# Minibinder design against Reduviidae phospholipase A2

The target was phospholipase A2 from Reduviidae, possibly a single domain of the protein.

Target sequence: MMDLMNACAHLPNPNFKQPNLARQSNPLVLEGTYWCGAGDIALNYFDLGPDTKVDRCCRTHDLCPKKVRSGTTDYSVKNPSPIVTWSHCDCDTRFYNCLKETKNSIADVMGKIYFNILQPNCLVGDGKELKAVANTKEY

Starting binder sequence: SILENYLDFLKKNDFKEDFSKSQFLIFDFIIKFLLSTNDFFSSSDFSFSDDDFIKPMKKAKNEEEQFDFLKKILKKIIAAQ

Here is the predicted structure of the unmutated complex.
Amino acid sequence: MMDLMNACAHLPNPNFKQPNLARQSNPLVLEGTYWCGAGDIALNYFDLGPDTKVDRCCRTHDLCPKKVRSGTTDYSVKNPSPIVTWSHCDCDTRFYNCLKETKNSIADVMGKIYFNILQPNCLVGDGKELKAVANTKEY
Amino acid sequence: SILENYLDFLKKNDFKEDFSKSQFLIFDFIIKFLLSTNDFFSSSDFSFSDDDFIKPMKKAKNEEEQFDFLKKILKKIIAAQ
Repeated sequence: MMDLMNACAHLPNPNFKQPNLARQSNPLVLEGTYWCGAGDIALNYFDLGPDTKVDRCCRTHDLCPKKVRSGTTDYSVKNPSPIVTWSHCDCDTRFYNCLKETKNSIADVMGKIYFNILQPNCLVGDGKELKAVANTKEY
Repeated sequence: SILENYLDFLKKNDFKEDFSKSQFLIFDFIIKFLLSTNDFFSSSDFSFSDDDFIKPMKKAKNEEEQFDFLKKILKKIIAAQ
């Protein structure tokens, strides 16, 4: 199911999270977070888990405006991965730095999962067409 | 593949069966992520039958049973190395 929701919610920006009516039972987020995992379980943009600093990092990254979702084509980039979304390299760099700055063990778990294991490509450019490049960061 | 990257990560970190909290969280996330996508079962190096792994994971009723099953999968993956 697409993450595109009815845009008549309280947030006119299409890159903002649309409000959820009820918390999903999506188990694939790290304990203590609502945004750190495959998608999110947050009720709205302002909804953060107890690990607030780490969850803010994940929220910002989840809301990256330039992404090519798994199995889709956008920005003239085809993402053949069946499971991993590619985000703009600026979003990934900000995410890396945000996680490191928390000095938190849950942030380190997320950083290792994302950068050392999943290793998604990231997108470069600033126009209508982007290019995918290998993400060289190691957490 | 993600499984190959995870196995490489384990080799670099001298993985052992007794997990730290952080190692368990990584293991749990990665295995559940792979199971949700079928990518885990397309690897020619790690052929699993429905009776050995898929059915037990689908039948697990709580986190303890899931954890025990994930340990069995990881032991088989490591033994295949």

All structures and shifts in binding described here were computed, and none was checked by experiment.

## 1. I2M, F9Y and L25M

In the binder's first helix, Ile2 packed against target Ile83 and Leu118, and Phe9 against target Lys112, Asn116 and Ile117. Binder Leu25, in the second helix, touched target Val109.

The variant scored far below the parent sequence (the best design so far) and was dropped. It had no reliable binding pose. Flexible methionines may have fitted the nonpolar patches less well, but no single change could be blamed.

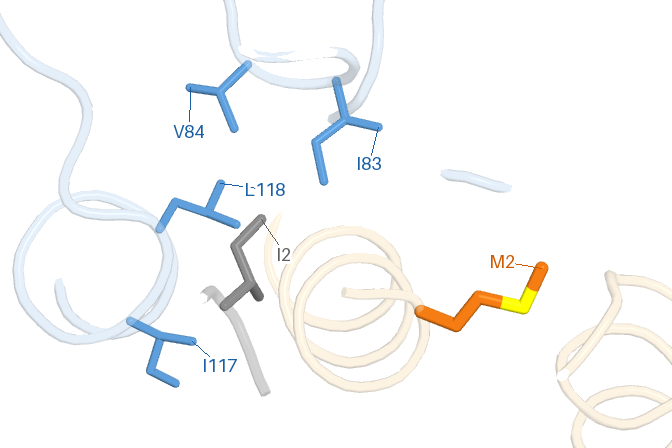
I2M overlaid on the parent pose near target Ile83, Ile117 and Leu118, with the old side chain gray, the new one orange and target residues blue. These views use one predicted model apiece and draw its polar contacts as dashes; only those that persist from model to model count as bonds in the text.

## 2. T37N and D50L

Binder Thr37, in the loop after helix 2, rested on target Ile83. Asp50, in binder helix 3, had no lasting contact with the target.

This pair was computed to be favorable, and the variant became the parent sequence. Asn37 still lay against Ile83, and Leu50 stayed off the target, so the contacts did not explain the gain.

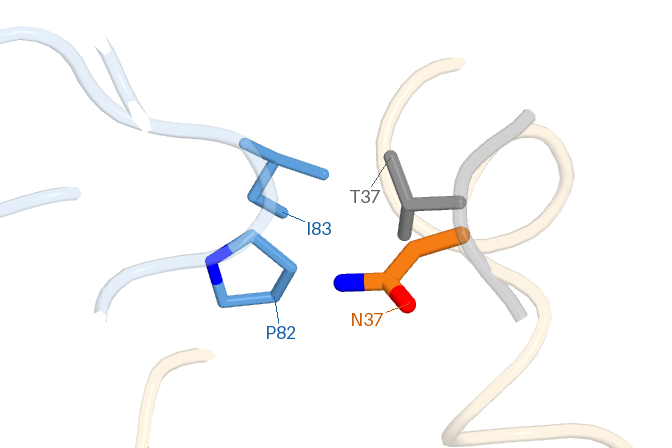
T37N beside target Pro82 and Ile83.

## 3. S22E and I77L

Ser22, in binder helix 2, only grazed target Val109, while Ile77 in binder helix 4 made no regular target contact.

Together the changes scored far below the parent sequence and were discarded. Glu22 packed against target Val109 and Lys112 and formed a salt bridge with the lysine, though it also approached the like-charged Asp108. Leu77 remained out of contact.

The pose shifted, bringing binder Phe40 onto target Pro82 and binder Glu63 and Phe67 to Lys112. Binder Ile2 left Ile83 and Leu118, and Asn5 lost its hydrogen bond to the backbone of target Ile117. Loosening helix 1 probably outweighed the new contacts.

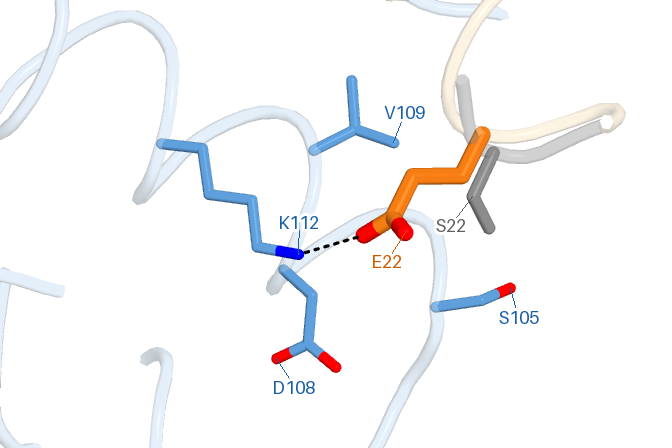
S22E with target Ser105, Asp108, Val109 and Lys112.

## 4. S22E and F33I

The change at binder Ser22, which skimmed target Val109, was now paired with one at Phe33. This helix 2 ring lay against target Leu28, Ile83, Val84 and Leu118.

The variant scored above the parent sequence and replaced it. Glu22 again packed on Val109 and Lys112 and formed the salt bridge, while Ile33 kept only Leu28 and Ile83. Binder Phe9 gained target Asn116, and Phe29 lost Leu28. The charge pair may have helped, although neither change was isolated. S22E alone seemed unlikely to explain variant 3, casting suspicion on I77L.

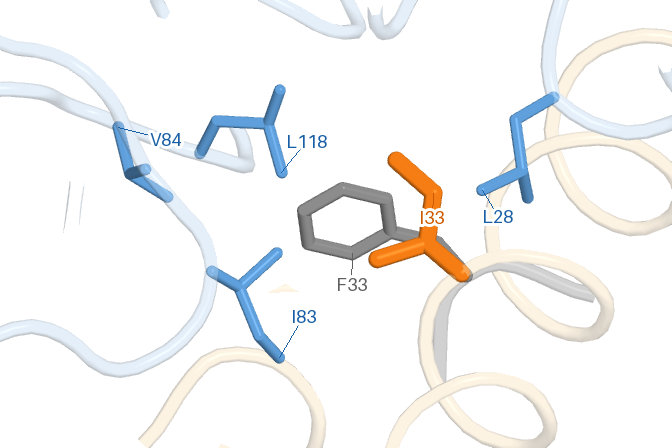
F33I among target Leu28, Ile83, Val84 and Leu118.

## 5. F29Q and S36M

Phe29, midway along binder helix 2, packed against target Leu30, Gly37 and Ile113. Binder Ser36 lightly touched target Leu28.

The combination was computed to be strongly unfavorable and was set aside. Gln29 hydrogen-bonded to the Leu28 backbone and kept Leu30 and Ile113, but lost Gly37. Met36 reached target Pro27 and Leu28. A polar amide was probably a poor substitute for a ring on this nonpolar surface, even with the added bond.

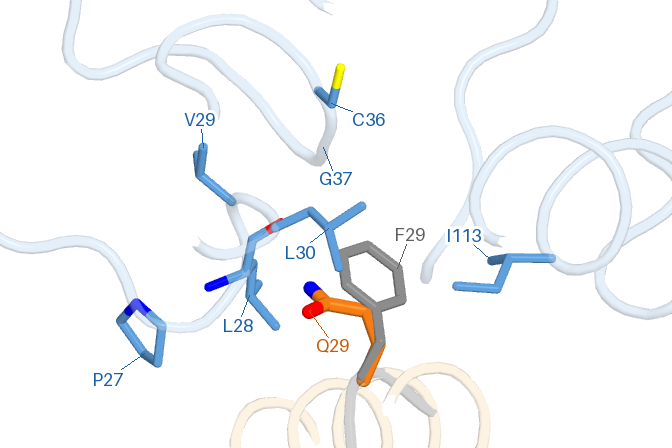
F29Q near target Leu28, Leu30, Gly37 and Ile113.

## 6. I2N, F9W and I33A

Binder Ile2 contacted target Ile83 and Leu118, Phe9 lay on target Lys112, Asn116 and Ile117, and Ile33 met target Leu28 and Ile83.

Scoring far below the parent sequence, this variant was not kept. Neither Asn2 nor Trp9 held a contact, and Ala33 hardly reached Ile83. The pose moved, with binder Phe29 meeting target Val29 and binder Asn5 and Tyr6 leaving Ile117. Stripping nonpolar bulk from both sides of the Ile83 contact plausibly released helix 1, and tryptophan may have been too large.

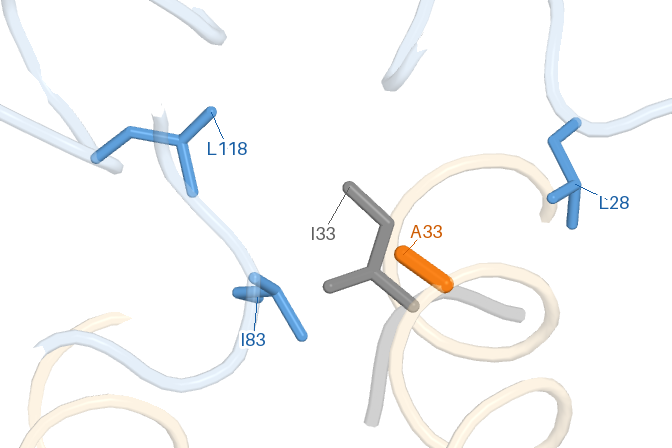
I33A with target Leu28, Ile83 and Leu118.

## 7. N37L and I54K

The binder's loop residue Asn37 sat against target Ile83, and Ile54 in helix 3 touched target Pro27.

These changes were computed to be highly unfavorable, so the parent sequence stayed. No dependable pose emerged. Lysine may have put a charge where nonpolar packing was needed, or leucine may have disfavored a loop shape that asparagine allowed.

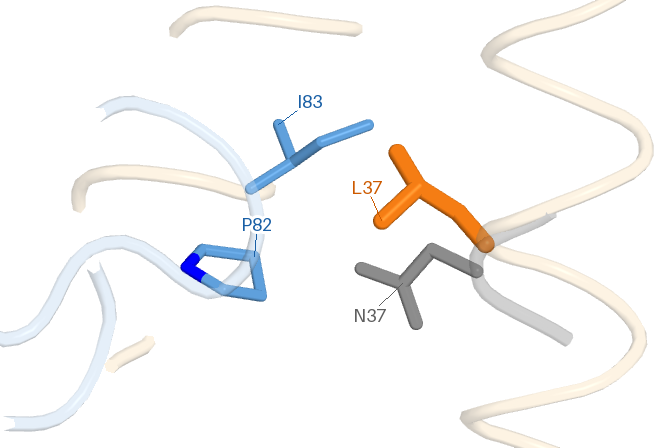
N37L next to target Pro82 and Ile83.

## 8. I33V and N37H

Both binder residues, Ile33 and Asn37, touched target Ile83, and Ile33 also reached target Leu28.

The variant scored well below the parent sequence, by a large margin, and was rejected. Its placement on the target was uncertain. Valine, like alanine earlier, may have been too short at position 33, though the histidine ring could also have disturbed the loop.

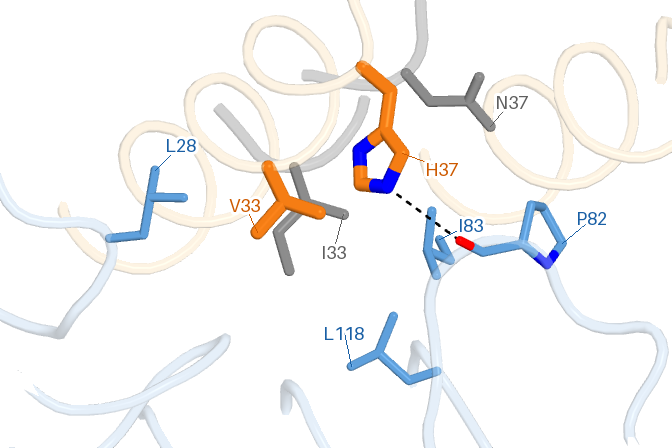
N37H and I33V near target Leu28, Pro82, Ile83 and Leu118.

## 9. Y6N, E22Q and K32L

Binder Tyr6 packed on target Ile117, Glu22 touched target Val109 and paired with Lys112, and Lys32 in helix 2 lay along target Pro27.

The set was computed to be very unfavorable and went no further. No trustworthy pose was found. Glutamine could not form the salt bridge, and asparagine offered Ile117 little nonpolar surface. Either loss, or the leucine, might have been responsible.

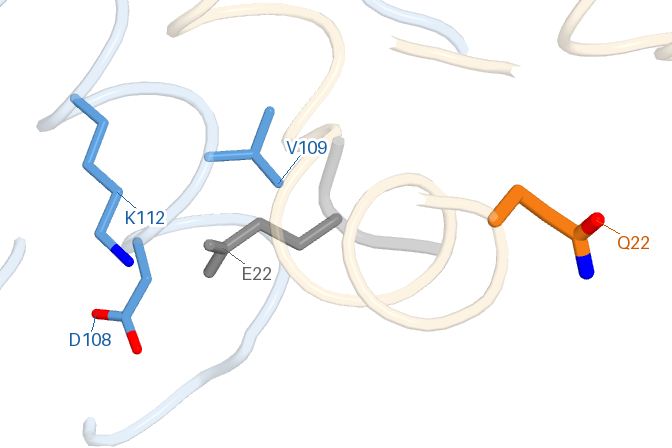
E22Q overlaid on the parent pose beside target Asp108, Val109 and Lys112.

## 10. I26V, F29H and I30L

All three positions lay in binder helix 2. Ile26 contacted target Val109, Lys112 and Ile113; Phe29 contacted target Leu30, Gly37 and Ile113; and Ile30 contacted target Ile117.

The result scored far below the parent sequence and was abandoned. The binder had no well-defined pose. A shorter residue at 26, a more polar ring at 29 and different branching at 30 probably combined to spoil the packing around Ile113 and Ile117.

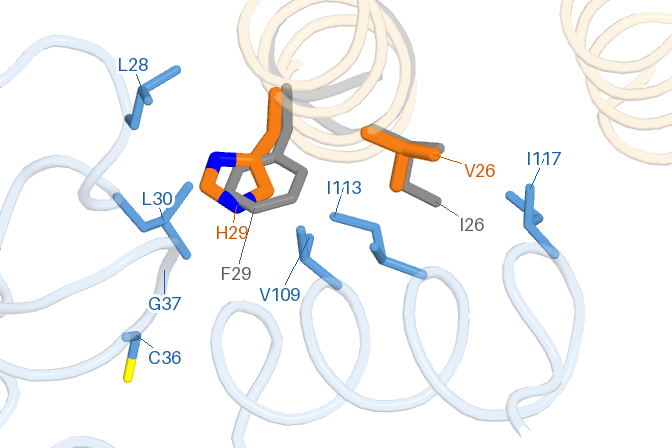
F29H and I26V with target Leu30, Gly37, Val109 and Ile113.

## 11. Y6F, F27A and I33L

Binder Tyr6 rested on target Ile117, and Ile33 on target Leu28 and Ile83. Phe27, in binder helix 2, had no persistent target contact.

This variant scored above the parent sequence, and all three changes were carried forward. Leu33 added target Leu118 to its contacts, while Phe6 only brushed Ile117 and Ala27 stayed clear. Binder Asn5 gained a hydrogen bond to target Gln119, and Phe29 regained Leu28. However, Phe9 lost Lys112 and Asn116, and Glu22 came close to the negative Asp108.

Leucine suits helices and may have filled the space between Leu28, Ile83 and Leu118 better, but its contribution was not tested alone.

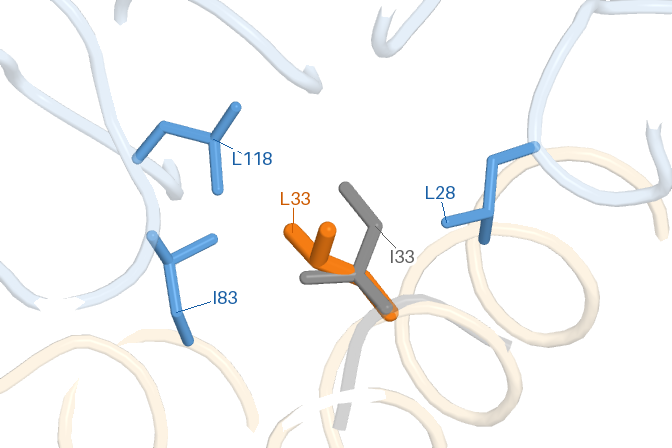
I33L between target Leu28, Ile83 and Leu118.

## 12. F9Y, Q23D and K32R

Binder Phe9 touched target Ile117, and Gln23 in helix 2 was out of contact. Binder Lys32 packed on target Pro27 and hydrogen-bonded to its backbone.

The variant scored about level with the parent sequence, which was retained. Tyr9 kept Ile117, Asp23 made no contact, and Arg32 merely skimmed Pro27 and Leu28. Target Leu28 traded binder Phe29 for Ser36. The Lys32 bond thus appeared dispensable, and F9Y was probably not the main problem in variant 1.

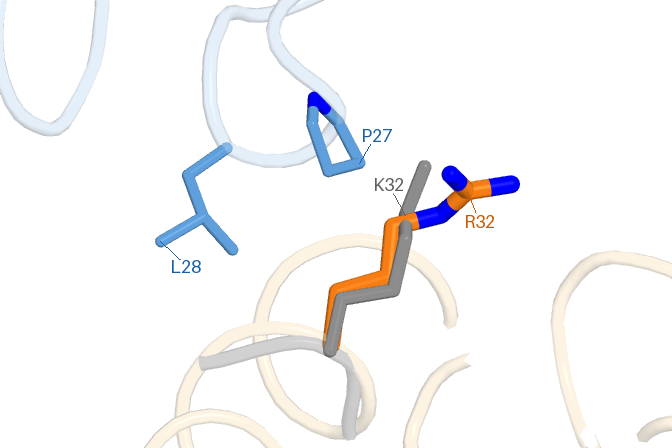
K32R beside target Pro27 and Leu28.

## 13. F6L and F29D

Binder Phe6 made only a glancing contact with target Ile117, whereas Phe29 packed against target Leu28, Gly37 and Ile113.

The pair was computed to be severely unfavorable and was dropped. It yielded no credible pose. Burying aspartate's charge against nonpolar residues was the likelier cause, consistent with the glutamine and histidine variants at position 29.

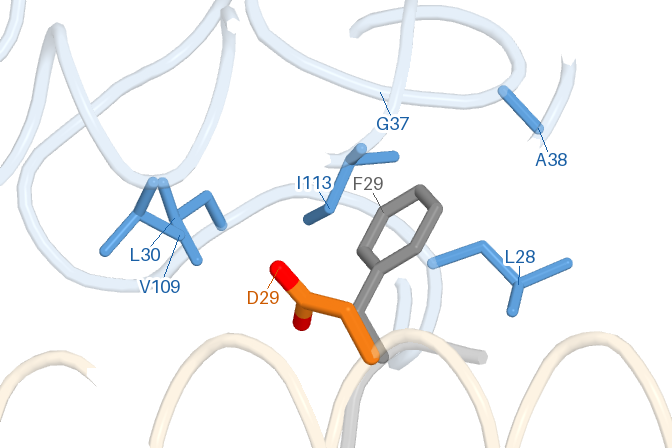
F29D overlaid on the parent pose near target Leu28, Gly37 and Ile113.

## 14. K32R and S36A

Binder Lys32 lay on target Pro27 and bonded to its backbone, and Ser36 just reached target Leu28.

The computed effect was essentially neutral, leaving the parent sequence in place. Arg32 touched Pro27 and Leu28 only lightly. Ala36 packed on Leu28 while binder Phe29 lost it, so the small gains and losses may have canceled.

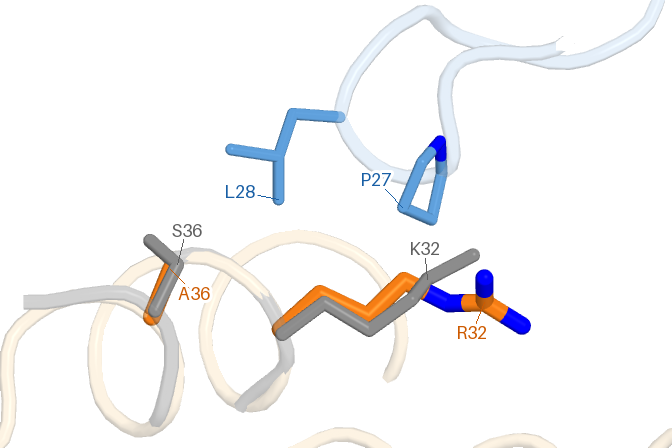
K32R and S36A with target Pro27 and Leu28.

## 15. F29L and S42K

Binder Phe29 covered target Leu28, Gly37 and Ile113. Ser42, in a binder loop, did not steadily touch the target.

Scoring neither clearly above nor below the parent sequence, the variant was not adopted. Leu29 kept Leu28 and Ile113 but not Gly37, and Lys42 made no contact. Binder Ile30 gained Ile113, while Leu33 lost Ile83. Position 29 apparently needed hydrophobic bulk more than an aromatic ring.

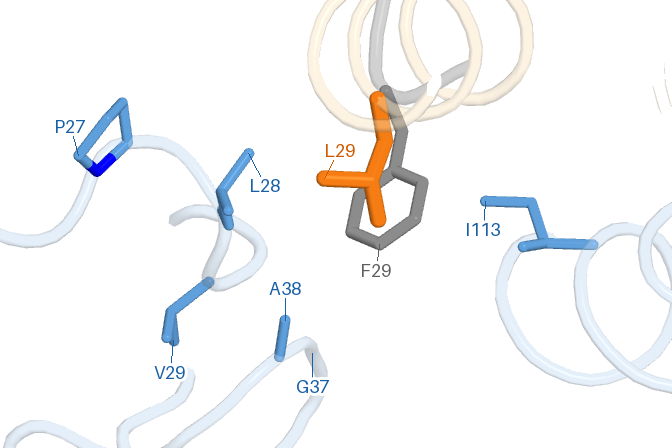
F29L near target Leu28, Gly37 and Ile113.

## 16. F29L, K32R and D68E

Binder Phe29 met target Leu28, Gly37 and Ile113, and Lys32 packed and hydrogen-bonded at target Pro27. Asp68 in binder helix 4 had no stable target contact.

The variant scored much the same as the parent sequence and did not replace it. Leu29 again held Leu28 and Ile113, Arg32 kept the backbone bond, and Glu68 remained uninvolved. Binder Ile30 gained Ile113 and Leu118, and Ser36 gained Leu28, but Leu33 lost Ile83. Neighboring side chains seemed to compensate for the missing ring.

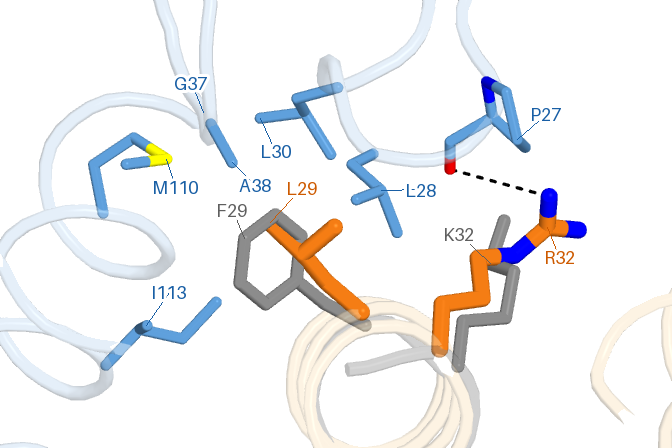
F29L and K32R with target Pro27, Leu28, Gly37 and Ile113.

## 17. F9Y, I26M and L33F

Binder Phe9 touched target Ile117; Ile26 touched target Val109, Lys112 and Ile113; and Leu33 touched target Leu28, Ile83 and Leu118.

These changes were computed to be unfavorable and were not kept. Tyr9 held Ile117, Met26 extended to it, and Phe33 added Val84. Binder Phe29 also met target Val29. Yet Glu22 lost its packing on Lys112, Leu25 left Val109, and Lys32 lost its backbone bond. The larger residues at 26 and 33 may have nudged helix 2 out of place.

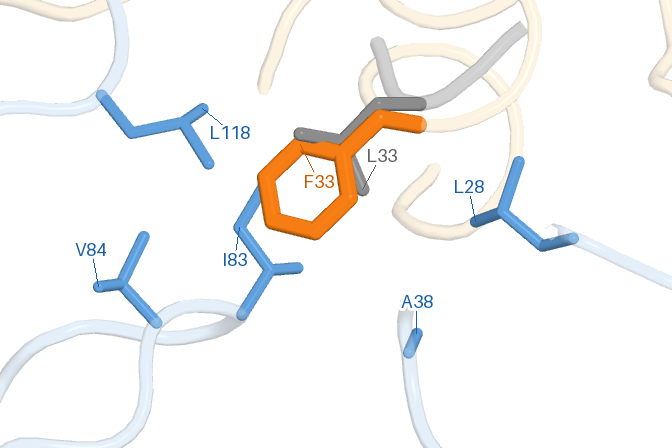
L33F among target Leu28, Ile83, Val84 and Leu118.

## Final design

Variant 11 was the best overall, scoring far above the starting sequence with a confidently predicted interface. It carried Y6F, S22E, F27A, F33L, T37N and D50L.

Final binder sequence: SILENFLDFLKKNDFKEDFSKEQFLIADFIIKLLLSNNDFFSSSDFSFSLDDFIKPMKKAKNEEEQFDFLKKILKKIIAAQ

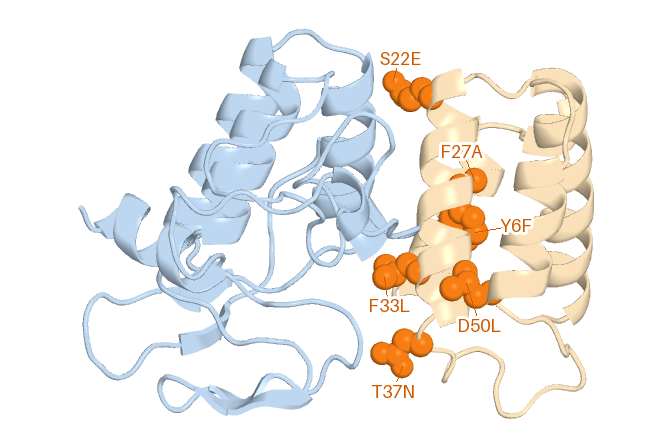
The final complex, with the target pale blue, the binder pale orange and side chains that differ from the start as orange spheres.

## What the predictions favored

The predictions favored a mainly hydrophobic face on binder helix 2. Leu25, Ile26 and Ile30 covered target Val109, Ile113 and Ile117. Position 29 suited phenylalanine or leucine against target Leu28 and Ile113. At position 33, the best design had leucine bridging target Leu28, Ile83 and Leu118.

Helix 1 contributed Ile2 against target Ile83 and Leu118, and Phe9 (tyrosine was tolerated) against Ile117. Binder Asn5 hydrogen-bonded to the target's Ile117 backbone and to Gln119. Around the edge, the favored design paired binder Glu22 with target Lys112, placed Asn37 and Phe40 at target Ile83, and put Lys32 (arginine was tolerated) and Ile54 at target Pro27.

The predictions argued against polar or charged residues at 29, alanine or valine at 33, leucine or histidine at 37, and changes that pulled helix 1 off the target. Added bulk did not help merely by making more contacts. Because every variant combined several changes, these preferences remained inferences.